# Editing a minibinder against an Oscillochloris glycosyl transferase, round by round

The target is a group 1 glycosyl transferase from Oscillochloris, part of a large enzyme class that transfers sugars; the sequence here may be just one domain. The binder is a 63-residue minibinder. Every structure and binding outcome below was computed, and nothing has been measured in the lab.

Target sequence: MTINGNSRLADRKIYQQEVFARLRMTGAEIDEVVISAADLPSQRAASTMLEVRINPRRYDVLLVDALACAAVAPWLDRWHAQRPLVVFYHALPRVTQAAQDAQDLTWDAPLLRADWFITLNMAERDGLVARGVPRERIMLAPAGSDSDSEQPSWDDTSDRVANALGAAIMARLVHAERKGGADAWNRPRSL

Starting binder: MSERARRAKNPMEQYLVLKQEELEAAGDPRRATYKLAVRQPFTPDEKREYRATNPGANYIDIN

Computed backbone of the complex, before any changes:
Amino acid sequence: MTINGNSRLADRKIYQQEVFARLRMTGAEIDEVVISAADLPSQRAASTMLEVRINPRRYDVLLVDALACAAVAPWLDRWHAQRPLVVFYHALPRVTQAAQDAQDLTWDAPLLRADWFITLNMAERDGLVARGVPRERIMLAPAGSDSDSEQPSWDDTSDRVANALGAAIMARLVHAERKGGADAWNRPRSL
Amino acid sequence: MSERARRAKNPMEQYLVLKQEELEAAGDPRRATYKLAVRQPFTPDEKREYRATNPGANYIDIN
Repeated sequence: MTINGNSRLADRKIYQQEVFARLRMTGAEIDEVVISAADLPSQRAASTMLEVRINPRRYDVLLVDALACAAVAPWLDRWHAQRPLVVFYHALPRVTQAAQDAQDLTWDAPLLRADWFITLNMAERDGLVARGVPRERIMLAPAGSDSDSEQPSWDDTSDRVANALGAAIMARLVHAERKGGADAWNRPRSL
Repeated sequence: MSERARRAKNPMEQYLVLKQEELEAAGDPRRATYKLAVRQPFTPDEKREYRATNPGANYIDIN
């Protein structure tokens, strides 16, 4: 995860800063869940605390960075059962032969069961499609620019991220309404 | 679904319109919002830097 990733990591932080600021301006109340452990044993210890610290029912939607997969994998199916799950997918997890031999068979499978995915580029999108994710559940949201160039602005990129979040929510609400009629409308309680 | 919600330009605006209509029906003057939890994969140095540049964010720090 941290191999020669400084520039990619810095770019990802800028992406999230620009997007989250704009999401807040358009109605998002964002809780940022941070696990800063440097190694896998520490991340697994912190993952145990996530069940105590996170109540998914407080949120309309959950957004998980795929690079945090190992730390949240134990909870994702449980969270996904309760609320829409969207994944920032920056790169396909790579499974080495050694990991497969250690029976790490589908450690990222809970990520792939998410309601929607957001990718920065076509290569990441194509990788998800190759792994069986329907293309219609993938939002391509490349990094923005505040210049008036031909590239997407940060406003355009943030709109695409919001659209994926909203699509995940609305799909769950429409599905619940069809199963339960008018009583199926279920939203998180206010604090 | 109301006509206002059907005219929303994207699914998130549609959701917020539905919530806004519910607030209005209850006589609540608040503006509709949605609550989002984001899981971030930061090292200790990255966490410190990110929090310094994003002071208005609500953080749930596990470590």

The site is built around two target strands, roughly A28–S36 and V61–D65, flanked by helices. The binder's first strand (Y34–F42) formed backbone H-bonds with both, and its second strand (N58–I62) paired with target E32 and V34. The binder's helix 2 (P11 to L23) lay near target D60, M170 and R187, and helix 3 (P44 to T53) near K13, Q17 and E32. Each round changed the best design so far, called the reference.

## Round 1: L18I + P41V + T53E

The verdict on L18I + P41V + T53E was improved predicted binding, by a clear margin, so all three were carried forward. In the first strand, P41 had packed against target D65, L67 and A68. V41 kept L67 and A68, added I35 and Q43, and made a backbone H-bond to R12. Valine generally suits a strand better than proline, which may have helped. In helix 2, I18 kept M170 but lost W185, and in helix 3, E53 lost T53's H-bond to Q17. The gain belongs to the set, not to any one replacement.

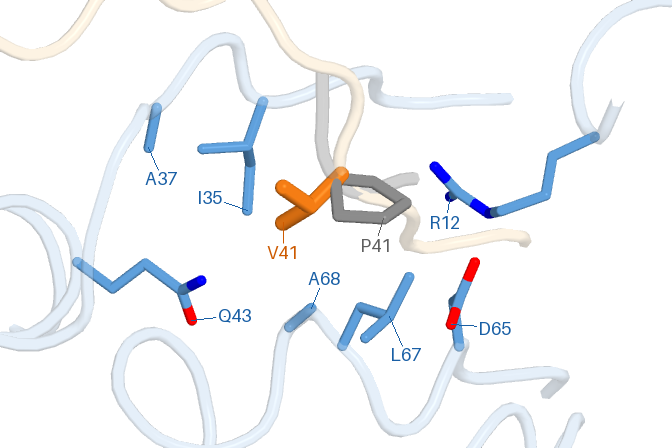
P41V, with the old side chain in gray, the new one in orange, and target residues including R12, I35, Q43 and L67 in blue. These views use one predicted model apiece and draw its polar contacts as dashes; the text follows the consensus of the predictions, so the two can differ.

## Round 2: N10T + K35R + N54V

The thing to know about N10T + K35R + N54V is that it was predicted to weaken the interaction severely, so the reference stayed. The binder settled in a different pose. T10, in the loop before helix 2, lost N10's contact with target N163. R35, in the first strand, lost K35's packing on Y59 and its backbone H-bonds with D60 and V61. V54, in the loop after helix 3, traded Q17 for T26 and A28. The lost strand pairing was probably costly, but nothing shows which replacement moved the binder.

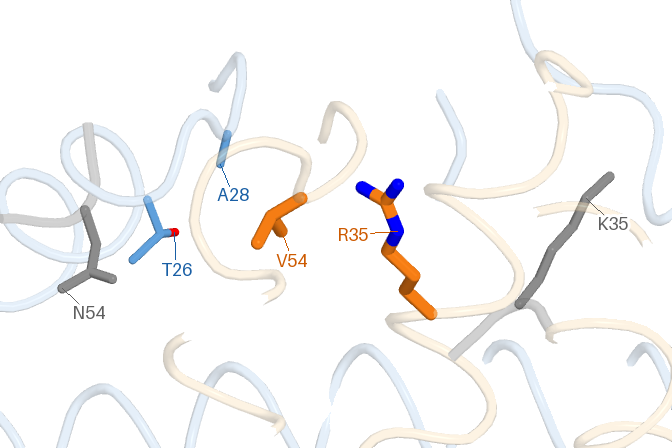
K35R and N54V, with the old binder laid onto the new pose and target T26 and A28 drawn.

## Round 3: K35R + R39F + D61E

K35R + R39F + D61E left a much weaker binder by prediction, and it was dropped. In the reference, K35 and R39 both made backbone H-bonds with the target's D60–D65 stretch, and R39 also packed against V33, V64 and W79. D61, in the second strand, had no lasting target contact. The variant had no reliable predicted pose, so its new contacts can't be read and the cause stays open.

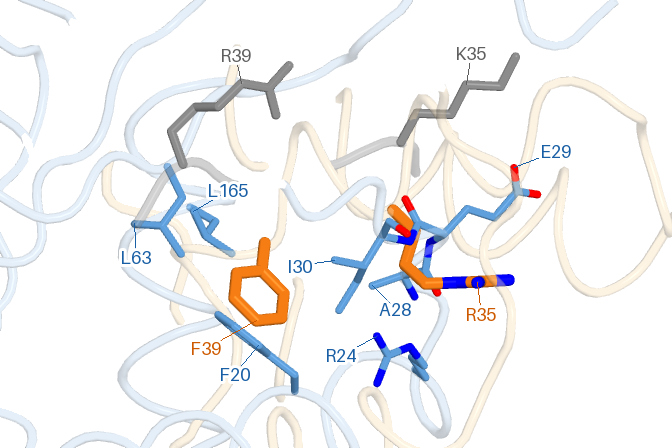
R39F and K35R, with the variant laid onto the earlier design's pose, near target E29, I30 and L63.

## Round 4: Y15D + R30L + E46R

The binder was changed by Y15D + R30L + E46R, and what followed for predicted binding was severe impairment; the reference stood. Y15, in helix 2, had packed against target D60, I169, M170 and R187, with an H-bond to D60. Aspartate is smaller and would bring a negative charge near the acidic D60, a plausible reason for the drop. R30, in a loop, had only brushed S190 and L191, and E46, in helix 3, only R12. Again, no dependable pose emerged.

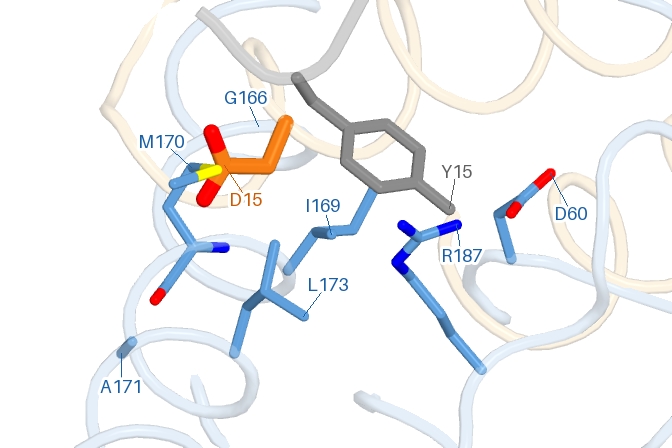
Y15D, with the variant laid onto the earlier design's pose, near target D60, I169, M170 and R187.

## Round 5: T33S + A37D + D61V

The verdict on T33S + A37D + D61V was sharply reduced predicted binding, and the reference was kept. S33, in the loop before the first strand, lost T33's packing on target G27 and E29 and its H-bond to E29. D37, mid-strand, lost A37's packing on Y59 and backbone H-bonds with V61 and L63. V61 of the binder, by contrast, gained backbone H-bonds with target L63 and D65 and packed on V64. Placing a charge where a small, nonpolar alanine had sat may have been the trouble, though no variant isolates it.

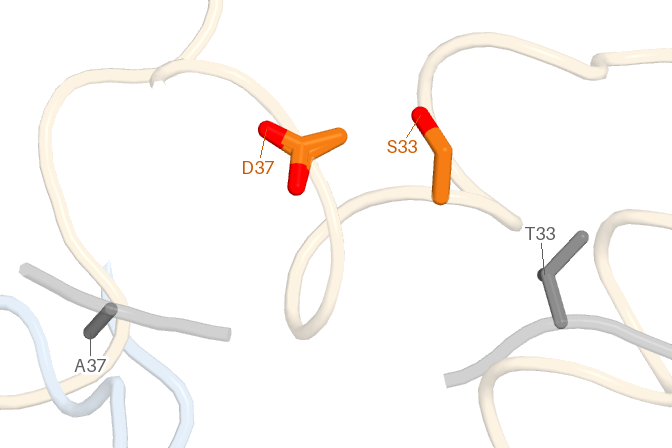
A37D and T33S, with the old binder laid onto the new pose and no target residue close enough to be drawn.

## Round 6: N10D + P44N + D61N

The thing to know about N10D + P44N + D61N is that it was predicted to weaken the interaction greatly, so none of it was kept. N10 had packed on target N163, P44 at the start of helix 3 had grazed S36, and D61 had touched nothing steadily. Such modest contacts don't explain so large a loss, and the variant's own pose was too uncertain to help.

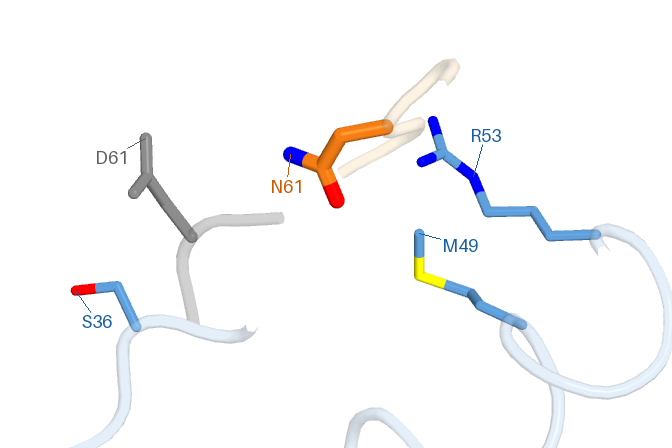
D61N, with the variant laid onto the earlier design's pose, near target S36, M49 and R53.

## Round 7: A37L + V41L + Y50F

A37L + V41L + Y50F left a far weaker binder by prediction, and the reference held. A37 had packed on target Y59 while pairing with V61 and L63. V41 had packed on I35, Q43, L67 and A68, and Y50, in helix 3, on K13, Q17 and E32, with an H-bond to E32. Leucine is much bulkier than alanine, so crowding at position 37 is possible. Without a trustworthy pose, that can't be checked.

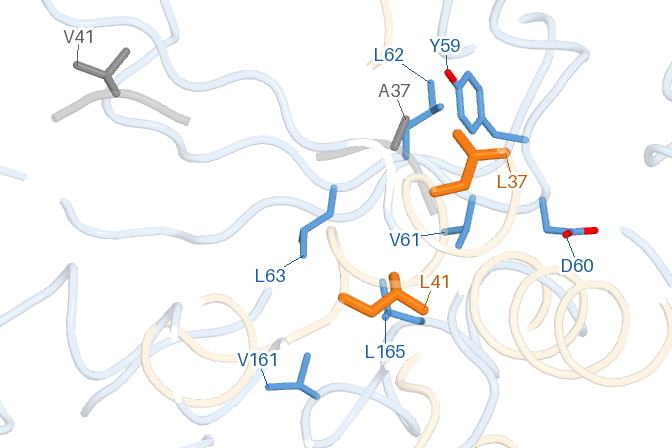
A37L and V41L, with the variant laid onto the earlier design's pose, near target Y59, V61 and L63.

## Round 8: N10F + I18H + R30Y

The binder was changed by N10F + I18H + R30Y, and what followed was a clear predicted impairment, so the reference stayed. F10 kept target N163, but H18 exchanged M170 for L173, and Y30 lost R30's faint touch on S190 and L191. Nearby, Y15 lost its packing on R187 and E22 its salt bridge with R187, while M1 gained M170. Polar histidine is probably a poorer partner for this greasy patch than isoleucine.

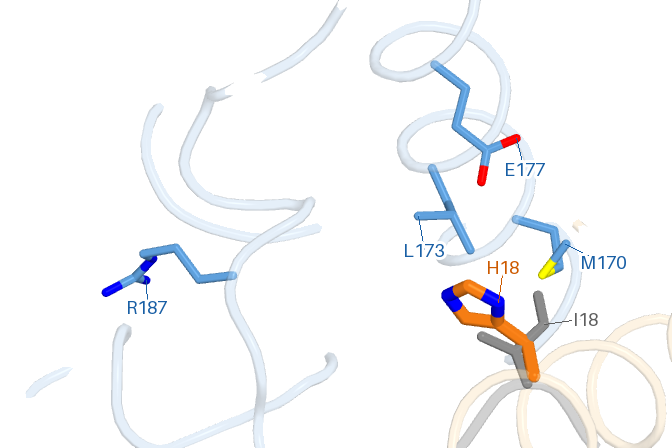
I18H beside target M170, L173, E177 and R187.

## Round 9: Y50A + N58Y + I60M

The verdict on Y50A + N58Y + I60M was clearly reduced predicted binding, and the reference carried on. A50 only grazed target K13, losing Q17 and E32 along with the H-bond to E32. In the second strand, Y58 added packing on V33 and R53 and backbone pairing with V34, while M60 swapped V33 for M49 and L50. Alanine is too small to replace tyrosine's contacts, which probably outweighed those gains.

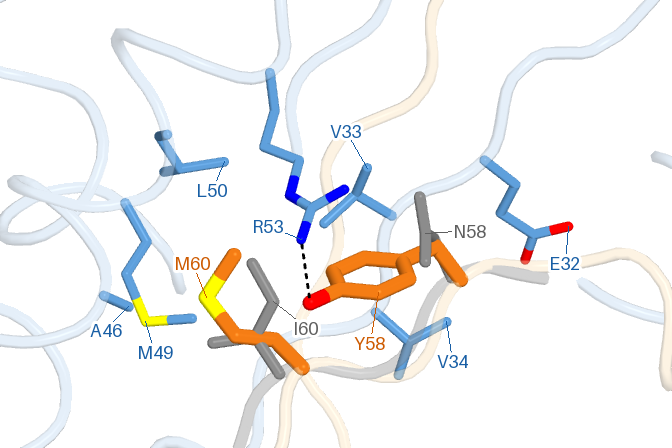
I60M and N58Y beside target E32, V33, V34, M49, L50 and R53.

## Round 10: K35R + L36F + N54V

The thing to know about K35R + L36F + N54V is that it was predicted to weaken the interaction clearly, so it was set aside. R35 gained a salt bridge with target D31 but sat near the like-charged R58 and lost its backbone H-bond with V61. F36 kept its strand pairing and reached F20, L23, A28 and L63 as well. V54 still packed on Q17. A37 lost its backbone H-bond with V61. On balance the contacts looked richer, and they don't explain the result.

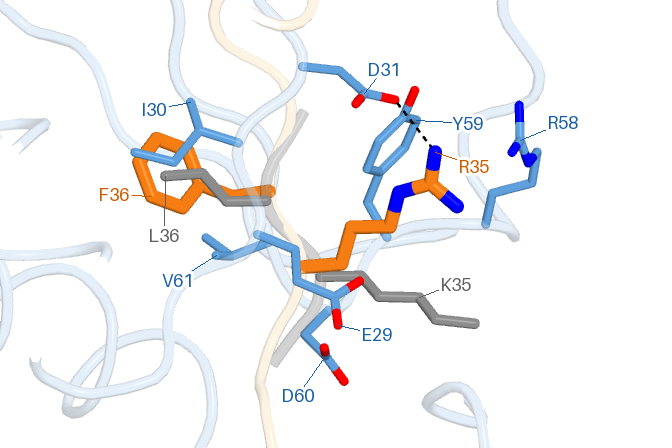
L36F and K35R beside target E29, I30, D31, R58, Y59, D60 and V61.

## Round 11: R39F + Y59F + N63S

R39F + Y59F + N63S left a far weaker binder by prediction, and the reference was unchanged. R39 had packed on target V33, V64 and W79; Y59, in the second strand, had only skimmed V34; and N63, at the chain's end, had no steady contact. No pose could be trusted, and the old contacts don't single out a culprit.

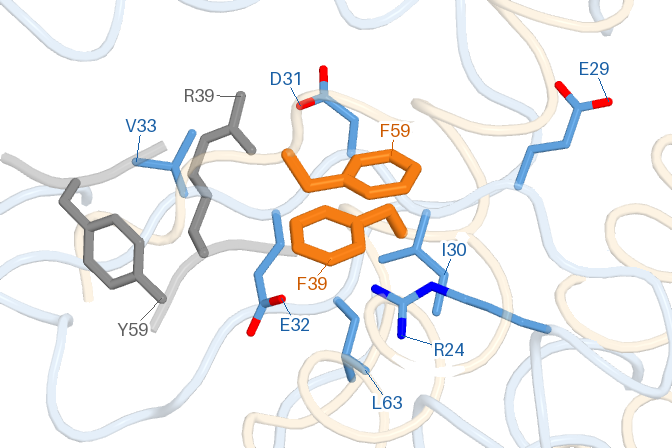
R39F and Y59F, with the variant laid onto the earlier design's pose, near target E32, V33 and L63.

## Round 12: L23M + V38L + E46V

The binder was changed by L23M + V38L + E46V, and what followed was severe predicted impairment; the reference remained. V38, in the first strand, had packed on target F20 and L63 and paired with D31 and V33. L23, in helix 2, had packed on S190, and E46 had barely met R12. The larger leucine may have fitted poorly at position 38, but the variant's pose was unreliable.

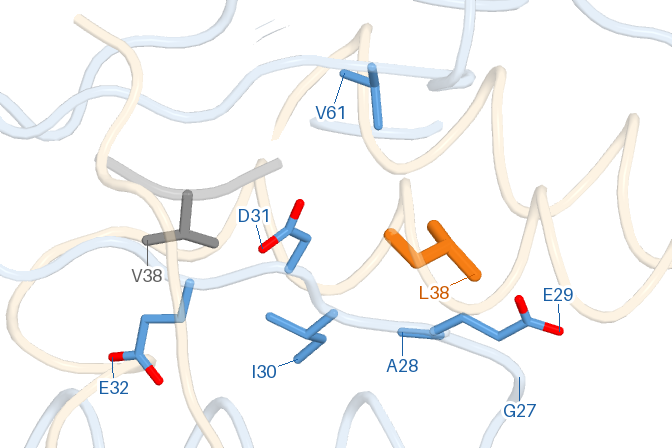
V38L, with the variant laid onto the earlier design's pose, near target I30, D31 and V61.

## Round 13: E22Q + V41I + A57E

The verdict on E22Q + V41I + A57E was clearly reduced predicted binding, so the reference stayed. I41 kept all of V41's contacts, and E57, in a loop, gained a salt bridge with target R24. Q22, in helix 2, lost E22's salt bridge with R187, and Y15 lost its packing there too. Neutral glutamine can't form that salt bridge, a likely part of the cost.

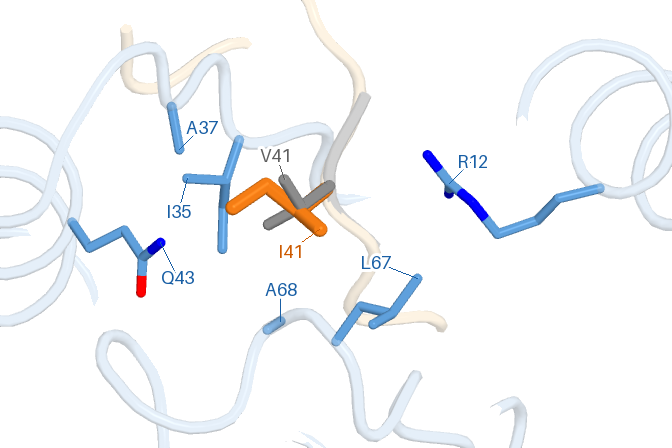
V41I beside target R12, I35, A37, Q43, L67 and A68.

## Round 14: Y34V + V38I + K47S

The thing to know about Y34V + V38I + K47S is that it was predicted to weaken the interaction severely, and it went no further. V34, opening the first strand, kept its backbone H-bonds with target G27 and E29 but lost Y34's packing on G27 and A28, probably because valine is smaller. I38 kept its contacts and added I30. S47, in helix 3, gave up packing on V34 for an H-bond to S36. Contacts from N10, M12 and T33 also thinned.

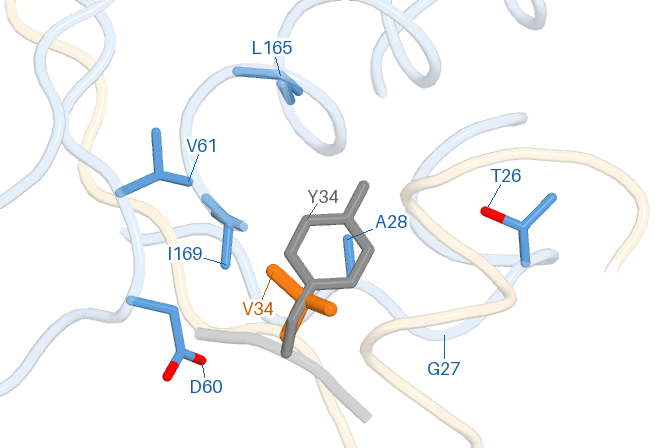
Y34V beside target G27, A28, D60 and V61.

## Round 15: K35R + R39F + R51K

K35R + R39F + R51K left a clearly stronger binder by prediction, and it became the new reference. F39 kept R39's backbone H-bonds with target L63 and D65 and its packing on V33, V64 and W79, then added L50, I54, L62 and V72. An uncharged aromatic ring probably suits that greasy patch better than arginine. R35 kept K35's contacts and gained a salt bridge with E29, despite R58 nearby. Position 51, in helix 3, had no steady contact before or after.

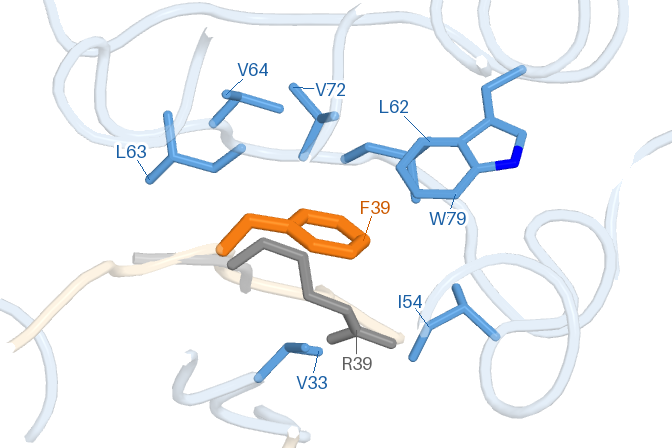
R39F beside target V33, I54, L62, L63, V64, V72 and W79.

## The best design

The round 15 design finished as the best, with L18I, K35R, R39F, P41V, R51K and T53E. It was predicted to bind far better than the start.

Final binder: MSERARRAKNPMEQYLVIKQEELEAAGDPRRATYRLAVFQVFTPDEKREYKAENPGANYIDIN

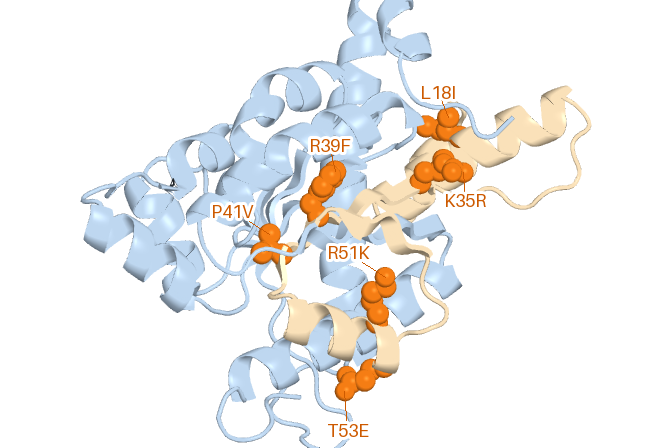
The whole final complex, with the target pale blue, the binder pale orange, and the side chains that differ from the start as orange spheres.

## What this target wants from a binder

The predictions favor a first strand that pairs with both target strands. Position 37 seems to want a small, nonpolar residue, since sets with aspartate or leucine both fared far worse. Valine is the safer choice at 38, where sets with leucine or isoleucine did badly, and at 41, where the same two also lost ground. Position 39 can use a large aromatic against V33, L62, V64 and W79, but R39F won only in one of three sets. K35R likewise won once in four, so neither is safe in every company.

Around the strand, the predictions favor keeping tyrosine at 15, 34 and 50, a nonpolar residue at 18 against M170, and an acid at 22 facing R187. The final model also pairs E49 and E53 with K13. Avoid casual changes at D61: glutamate, valine and asparagine all appeared in sets that fell far behind, though always with other replacements, so the blame is unproven.